The target is the ATP-binding domain of an ABC transporter from Actinomycetes. Its binding site is a patch of helices and adjoining loops, where nonpolar side chains lie among charged and polar groups.

Target sequence: MAALEIRDLHKHYDDFHALDGANLTVPDGSLYGLLGPNGAGKTTLMKAVTGLRHPTSGHISLFGRPYERRLLTQVGALLESPGLWTQLDAVSHLRIHARLRGVPETRIGEVLSLMNLTEVSTRKVAKYSLGMRWRLGIAIALLGRPRLVVLDEPMNGLDPVGIRDMRATLRALTAAGTTVMVSSHQLAEIAHICDHVGVLVAGRTAYEGPLPGLAVDGDLEQGFFRLLEKAGSAVR

Starting binder, a nanobody (VHH): QVQLVESGGGLVQPGGRLRLSCAASGFIGLALAWQWYRQSPGTERELVAAIYILLDRLDYGDSVKGRFTISRDNAKTTVYLEMNSLKPEDTATYYCSAVYRLREYWGRGTQVTVSS

Here is the predicted structure of the unmutated complex.
Amino acid sequence: MAALEIRDLHKHYDDFHALDGANLTVPDGSLYGLLGPNGAGKTTLMKAVTGLRHPTSGHISLFGRPYERRLLTQVGALLESPGLWTQLDAVSHLRIHARLRGVPETRIGEVLSLMNLTEVSTRKVAKYSLGMRWRLGIAIALLGRPRLVVLDEPMNGLDPVGIRDMRATLRALTAAGTTVMVSSHQLAEIAHICDHVGVLVAGRTAYEGPLPGLAVDGDLEQGFFRLLEKAGSAVR
Amino acid sequence: QVQLVESGGGLVQPGGRLRLSCAASGFIGLALAWQWYRQSPGTERELVAAIYILLDRLDYGDSVKGRFTISRDNAKTTVYLEMNSLKPEDTATYYCSAVYRLREYWGRGTQVTVSS
Repeated sequence: MAALEIRDLHKHYDDFHALDGANLTVPDGSLYGLLGPNGAGKTTLMKAVTGLRHPTSGHISLFGRPYERRLLTQVGALLESPGLWTQLDAVSHLRIHARLRGVPETRIGEVLSLMNLTEVSTRKVAKYSLGMRWRLGIAIALLGRPRLVVLDEPMNGLDPVGIRDMRATLRALTAAGTTVMVSSHQLAEIAHICDHVGVLVAGRTAYEGPLPGLAVDGDLEQGFFRLLEKAGSAVR
Repeated sequence: QVQLVESGGGLVQPGGRLRLSCAASGFIGLALAWQWYRQSPGTERELVAAIYILLDRLDYGDSVKGRFTISRDNAKTTVYLEMNSLKPEDTATYYCSAVYRLREYWGRGTQVTVSS
């Protein structure tokens, strides 16, 4: 069972091919890593999945059904840094978003508890660490009880404690029944937490499968770099 | 200190029933998911049942649907697994787990043996 399937997905901006034949399958309940260098098309792919960009061609399926806008109520997304109003607290953010979505107030307490923000929920976001701001952004994304959560570079800019805490957050989301797709340009981030990985290079899927299958001679890093080299050679 | 303690395991004949309990201590707020897993020697740990509070969803392993029921008490500090129509293949160590404050907690397990 797959939460997300993408087949032969293309996206062009004028002469630039941001996606040039992307294929991936995100198993239901998995923590899926979308790995690739910056500029490989990760954000474009995530925007296509979340309805922020229309693909040029190809197919997306969500929850076993062909893509349609109403399925997006079951998708939570945090693409780029959280855009938070720093003079408000977490409760105010969540209340505003809950009202806009028609979500009961009782949901606010649930997402605060999951993201471990209850005890700081009335502190202004100006006082939050970057990691706390990411957790609030994720809490907002969780208001609609999404079956799939898509996070673009959620560890970028975090210190080592923040990275550890984000890894714990991602694992907790999947343990709480959510399918999670995260992007990263760093293999080490993916290798610590993900069950499956898709590797994008130059807008094209270079590998997809279980994380150990990426390895060359038992070395994940060597496997990743070989995929980067192949893509450079193929462009010649 | 968060701890999960399973109880209620034991020896039962085929067709019998048992009720497992998982008592949590040290929870100040909501546990956002509760699961029962089981494992026989030489096999992988298998999901039996789950309450996904965050998603407002229950889930059951295919082999136990219609026979097992997961539930929780009103105080939400104890989770139960009602096991009916037990079969020899249900013999395993049963583990409780919970998701609380971004961490997954596990009990030590309780043995269930179904044998004639």

All structures and effects on binding described here are computed, not measured. Residues are numbered sequentially along each chain, without an antibody numbering scheme. Target residues are always identified as such; all others belong to the binder, whose binding loops are CDR1, CDR2 and CDR3. Each design is made from, and compared with, the best one so far, called the baseline.

## Design 1

What does L55Q+V99I+L102A, spanning CDR2 and CDR3, do to the interface?

Prediction: The modelled interface deteriorates sharply. In the baseline, L55 rests on target G177, V99 on target A172 and A175, and L102 across target L114, M115, N116, T169 and A172. The variant cannot be placed reliably. Alanine lacks the reach to cover the patch beneath L102, a plausible cause, although the replacements are not tested separately.

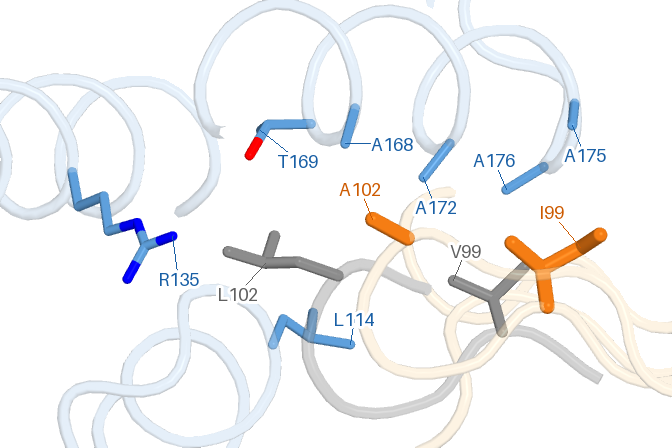
L102A and V99I near target L114, T169, A172 and A175, with old side chains in gray, new ones in orange and target residues in blue. Throughout, dashed lines are the polar contacts of just the one model drawn; the discussion ignores those that don't recur across predictions.

## Design 2

How does R57A in CDR2 fare?

Prediction: It is disfavored by the calculation. R57 sits close to target R147, so removing its positive charge might be expected to relieve repulsion. Yet the alanine variant has no dependable binding position, a result the contacts do not explain.

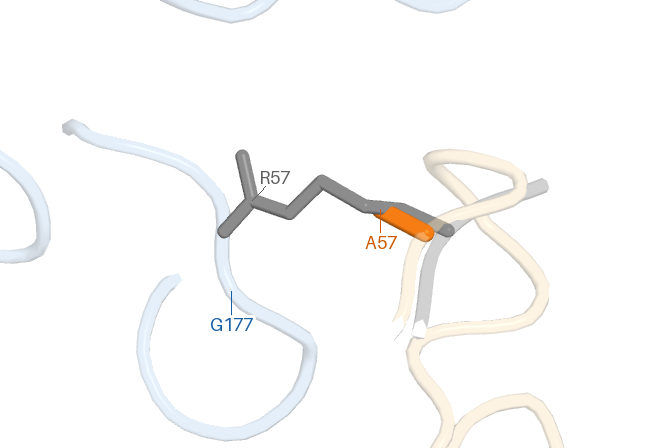
R57A, shown with target G177.

## Design 3

What follows from L30Q+L32M+Y52Q in CDR1 and CDR2?

Prediction: The combination is predicted to be tolerated, with no clear change, and is not carried forward. M32 keeps leucine's contact with target L114 and extends to target A172, L173 and A176. However, L30 lies against target E110 and forms a backbone hydrogen bond to target S113, whereas Q30 only grazes that serine. Q52 retains target A176 but loses target G177, and L102 loses target N116. Gains and losses may cancel.

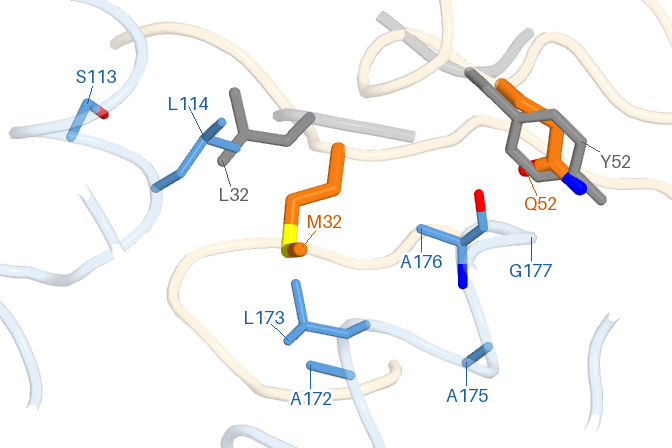
L32M and Y52Q beside target L114, A172, L173, A176 and G177.

## Design 4

What happens when L54R puts a positive charge in CDR2?

Prediction: This replacement is predicted to be severely damaging. L54 touches target L114 while its backbone hydrogen-bonds to target R107 and R145. No convincing complex emerges with R54, perhaps because a long, positive side chain is repelled by those arginines.

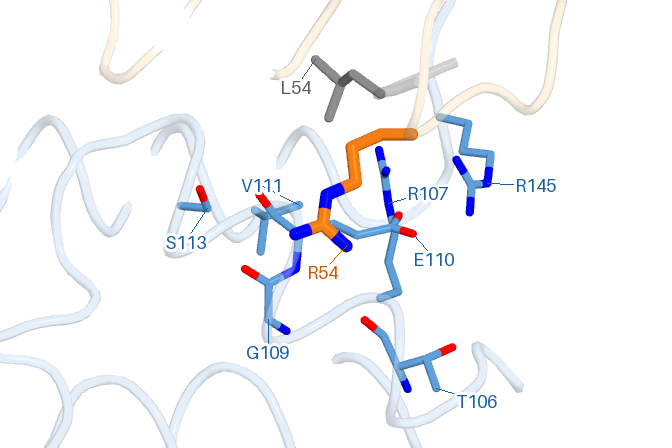
L54R laid onto the baseline's pose, near target R107, E110 and R145.

## Design 5

Does the smaller nonpolar side chain of L30V make a difference in CDR1?

Prediction: The calculation strongly disfavors it. Leucine's contact with target E110 and backbone bond to target S113 give way to an uncertain placement of the binder. Valine branches right beside the backbone, which could disturb the loop shape that supports this bond.

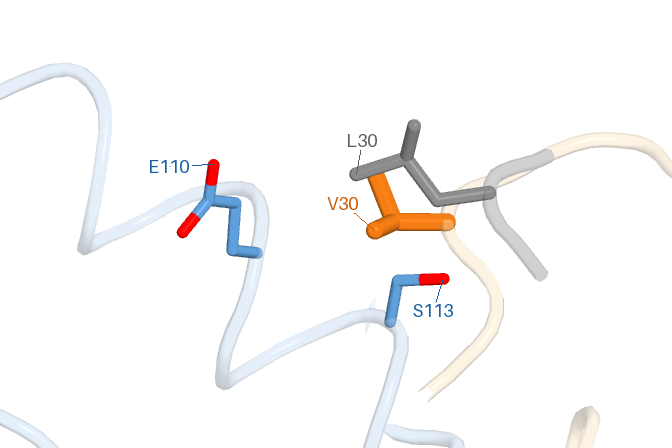
L30V next to target E110 and S113.

## Design 6

How does the interface respond to L54N in CDR2?

Prediction: The modelled interface improves, and L54N enters the baseline. N54 preserves the contact with target L114 and the backbone bond to target R145, and now hydrogen-bonds to target R107 through its side chain instead of its backbone. L32 also gains contact with target A172. A compact, neutral amide seems well suited to this arginine-lined part of the site.

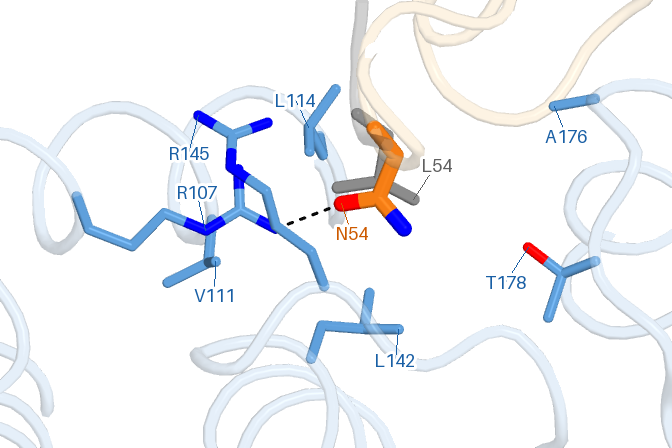
L54N among target R107, L114, R145 and T178.

## Design 7

What is the effect of L30Q+Q35G+L102T in CDR1 and CDR3?

Prediction: Together they are predicted to be highly damaging. The binder has no well-defined position. Glycine cannot supply the hydrogen bond from Q35 to the backbone of target A175, and threonine is shorter and more polar than the leucine covering target M115, N116, T169 and A172. Since L30Q appears in a tolerated combination, the other two replacements are the likelier causes.

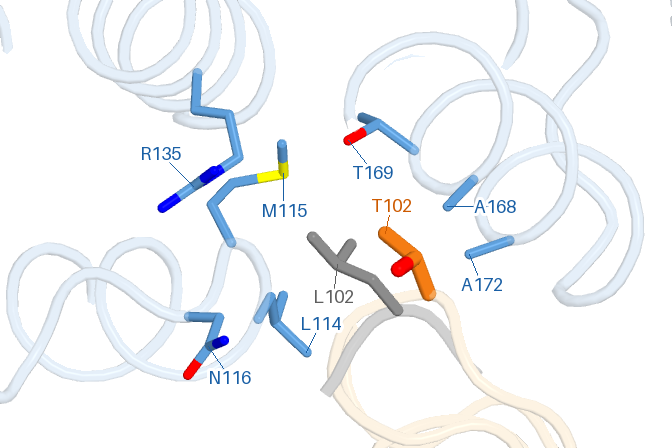
L102T superimposed on the baseline's pose, with target M115, N116, T169 and A172.

## Design 8

Where does L32Y+Y52R+R101L, with a replacement in each CDR, lead?

Prediction: The modelled interface deteriorates. Y32 hydrogen-bonds to the backbone of target L114 and trades target A172 for target L173, while R52 adds a bond to the backbone of target A175. But L101 cannot keep arginine's salt bridge with target E119. Also lost are the bonds from Q35 to target A175 and from N54 to target R145, and L102 shifts from target A172 to target A168. The new bonds apparently fail to compensate.

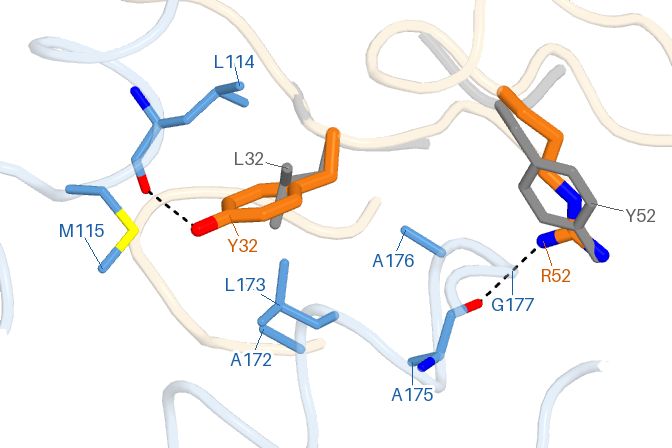
L32Y and Y52R with target L114, L173, A175 and A176.

## Design 9

How does the calculation judge L30W+Y52D+R103S, spread over the three CDRs?

Prediction: The set is strongly disfavored. In the baseline, L30 meets target E110 and S113, Y52 covers target A176 and G177, and R103 only brushes target A172. The variant yields no trustworthy arrangement. Tryptophan's bulk, or aspartate's negative charge near the target's backbone carbonyls, could be responsible, but neither is isolated.

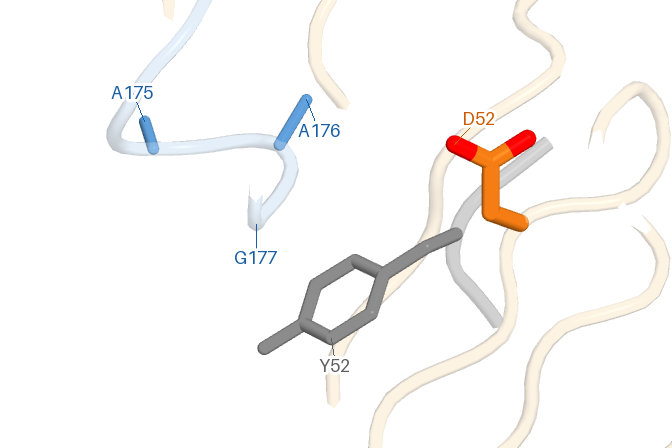
Y52D overlaid on the baseline's pose, beside target A175, A176 and G177.

## Design 10

What comes of placing an aromatic ring in CDR2 with N54Y?

Prediction: The modelled interface deteriorates greatly. Y54 lies against target L114, L142 and R145 and keeps its backbone bond to that arginine. The hydrogen bond to target R107 disappears, however, and L32 loses target A172 and A176. The ring may make room for itself at the expense of neighboring packing.

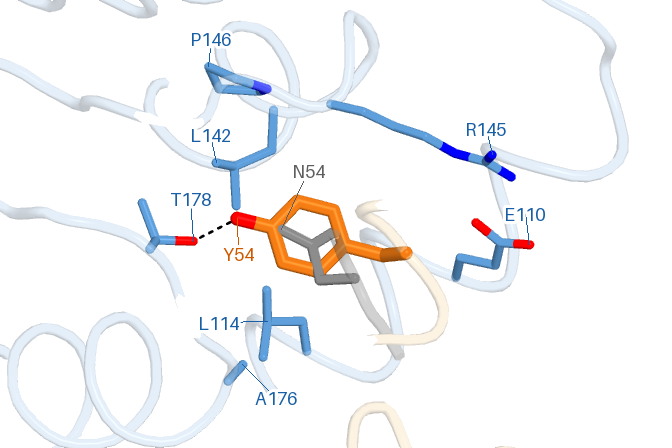
N54Y amid target L114, L142, R145 and A176.

## Design 11

What does L30S+Y52R+E104Q change across the three CDRs?

Prediction: This design is favored by the calculation, and all three replacements join the baseline. R52 keeps tyrosine's contacts with target A176 and G177 and adds hydrogen bonds to the backbone of target A175 and A176. S30 has no persistent contact here, and Q104 loosens glutamate's contact with target A175. Meanwhile, N54 leaves target R107 and L114 to bond with target T178 and the backbone of target A176. This rearranged polar network may explain the gain, though no single replacement can be credited.

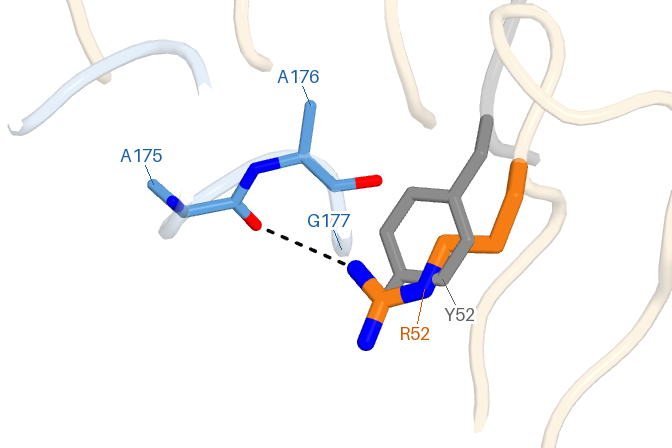
Y52R alongside target A175, A176 and G177.

## Design 12

Does I28T in CDR1 matter?

Prediction: The modelled interface is essentially unchanged, and the baseline stays. Neither isoleucine nor threonine makes lasting contact with the target, which fits a neutral result. Q35 loses its bond to the backbone of target A175 without an evident overall cost.

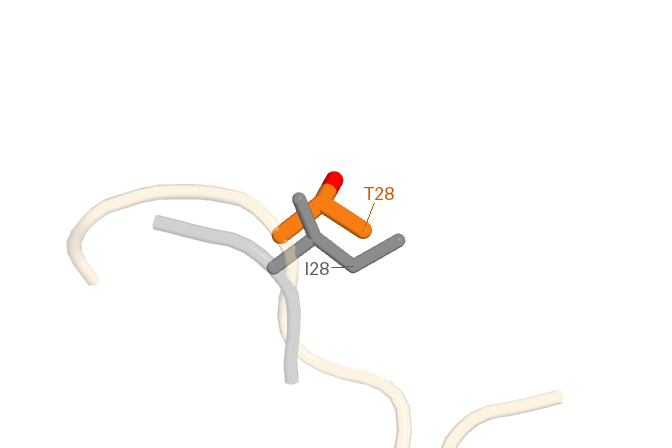
I28T, with no target residue near enough to be drawn.

## Design 13

What results from I28T+L32M+R57S in CDR1 and CDR2?

Prediction: The combination is predicted to be advantageous and becomes the baseline. M32 adds target A172 and L173 to leucine's contacts with target L114 and A176, suggesting that its flexible chain fits this nonpolar patch more fully. S57 removes the positive charge near target R147 and, like T28, makes no sustained contact. The gain comes even though R52 loses its hydrogen bonds and its packing against target A176.

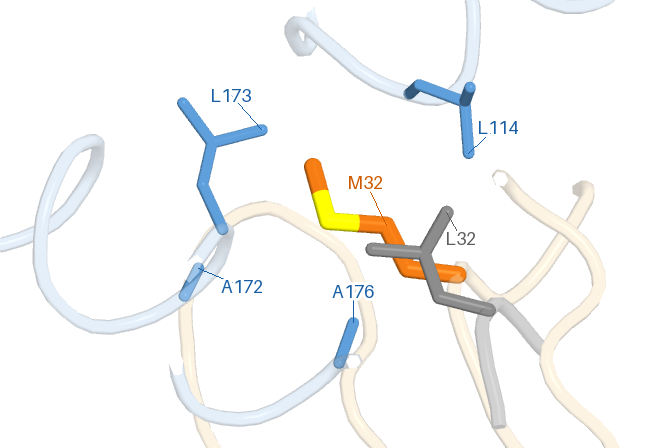
L32M against target L114, A172, L173 and A176.

## Design 14

What if M32L alone restores the original CDR1 leucine?

Prediction: The reversal is disfavored by the calculation, so M32 stays. Leucine touches target L114, A172 and A176 but misses target L173, and a new contact between L55 and target R147 does not make up the difference. This isolates a predicted benefit of methionine, probably arising from its longer reach.

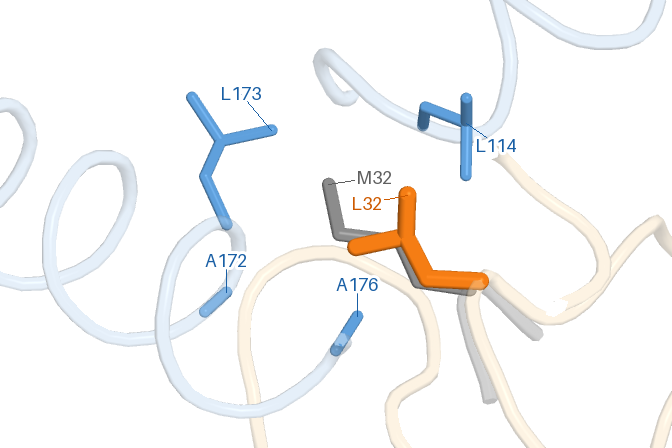
M32L facing target L114, A172, L173 and A176.

## Design 15

How do the nonpolar replacements S30I+M32F+N54L perform in CDR1 and CDR2?

Prediction: They are predicted to be very damaging. I30 keeps the backbone bond to target S113 that S30 makes in the current baseline, and adds packing against target E110, S113 and L114. F32 touches the same residues as methionine. L54 exchanges the hydrogen bond to target T178 for contact with target L142, and L102 swaps target M115 for target A168. The lost bond, the rigid ring or isoleucine's valine-like branching could each contribute.

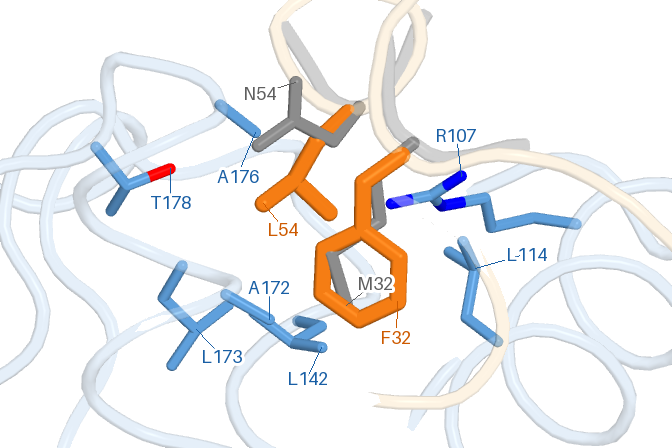
M32F and N54L with target L114, L142, L173 and T178.

## Design 16

What happens with S30D+R52E+L102P, one replacement per CDR?

Prediction: The modelled interface deteriorates severely. In the baseline, S30 bonds to target S113, R52 skims target A176 and G177, and L102 covers target M115, N116 and T169. The variant's placement is unresolved. Aspartate may be repelled by target E110, glutamate may suit the nearby carbonyls poorly, and proline both constrains the backbone and lacks leucine's reach.

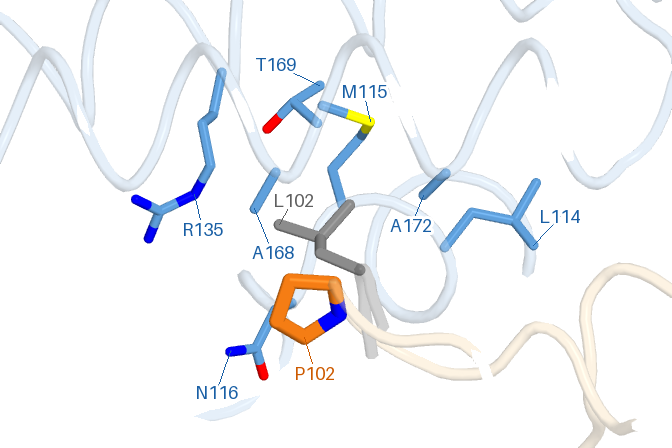
L102P mapped onto the baseline's pose, near target M115, N116 and T169.

## The resulting binder

Design 13 is the best overall, with a confidently modelled interface that is predicted to be far better than the starting one. It carries I28T+L30S+L32M+Y52R+L54N+R57S+E104Q.

Final sequence: QVQLVESGGGLVQPGGRLRLSCAASGFTGSAMAWQWYRQSPGTERELVAAIRINLDSLDYGDSVKGRFTISRDNAKTTVYLEMNSLKPEDTATYYCSAVYRLRQYWGRGTQVTVSS

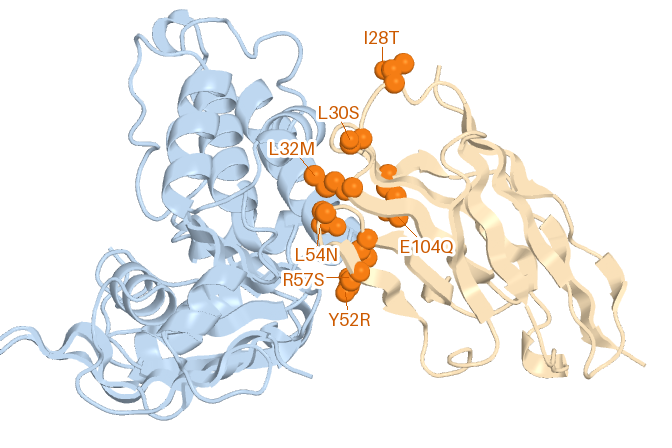
The whole final complex, with the target in pale blue, the binder in pale orange and side chains that differ from the start as orange spheres.

## What this target wants

The predictions favor a nonpolar center. Methionine at binder position 32 reaches target L114, A172, L173 and A176, with A33 and V99 packing alongside it and L102 covering target M115, N116 and T169. Every design replacing L102 is strongly disfavored, although each also carries other replacements.

Around that center, they favor compact, neutral hydrogen-bonding groups. Asparagine is the preferred residue tested at position 54, where it ends up bonded to target T178. Q35 bonds to the backbone of target A175, and the backbones of S30 and I53 bond to target S113 and R145, respectively. Serine at 30 and 57 and arginine at 52 are supported only in combination, while position 28 appears to matter little.

The calculations argue against arginine or tyrosine at 54, valine at 30 and alanine at 57. Less directly, they discourage acidic residues at 52 and shorter side chains at 102. Added bulk is best avoided where it would cost a hydrogen bond or disturb the packing at position 32.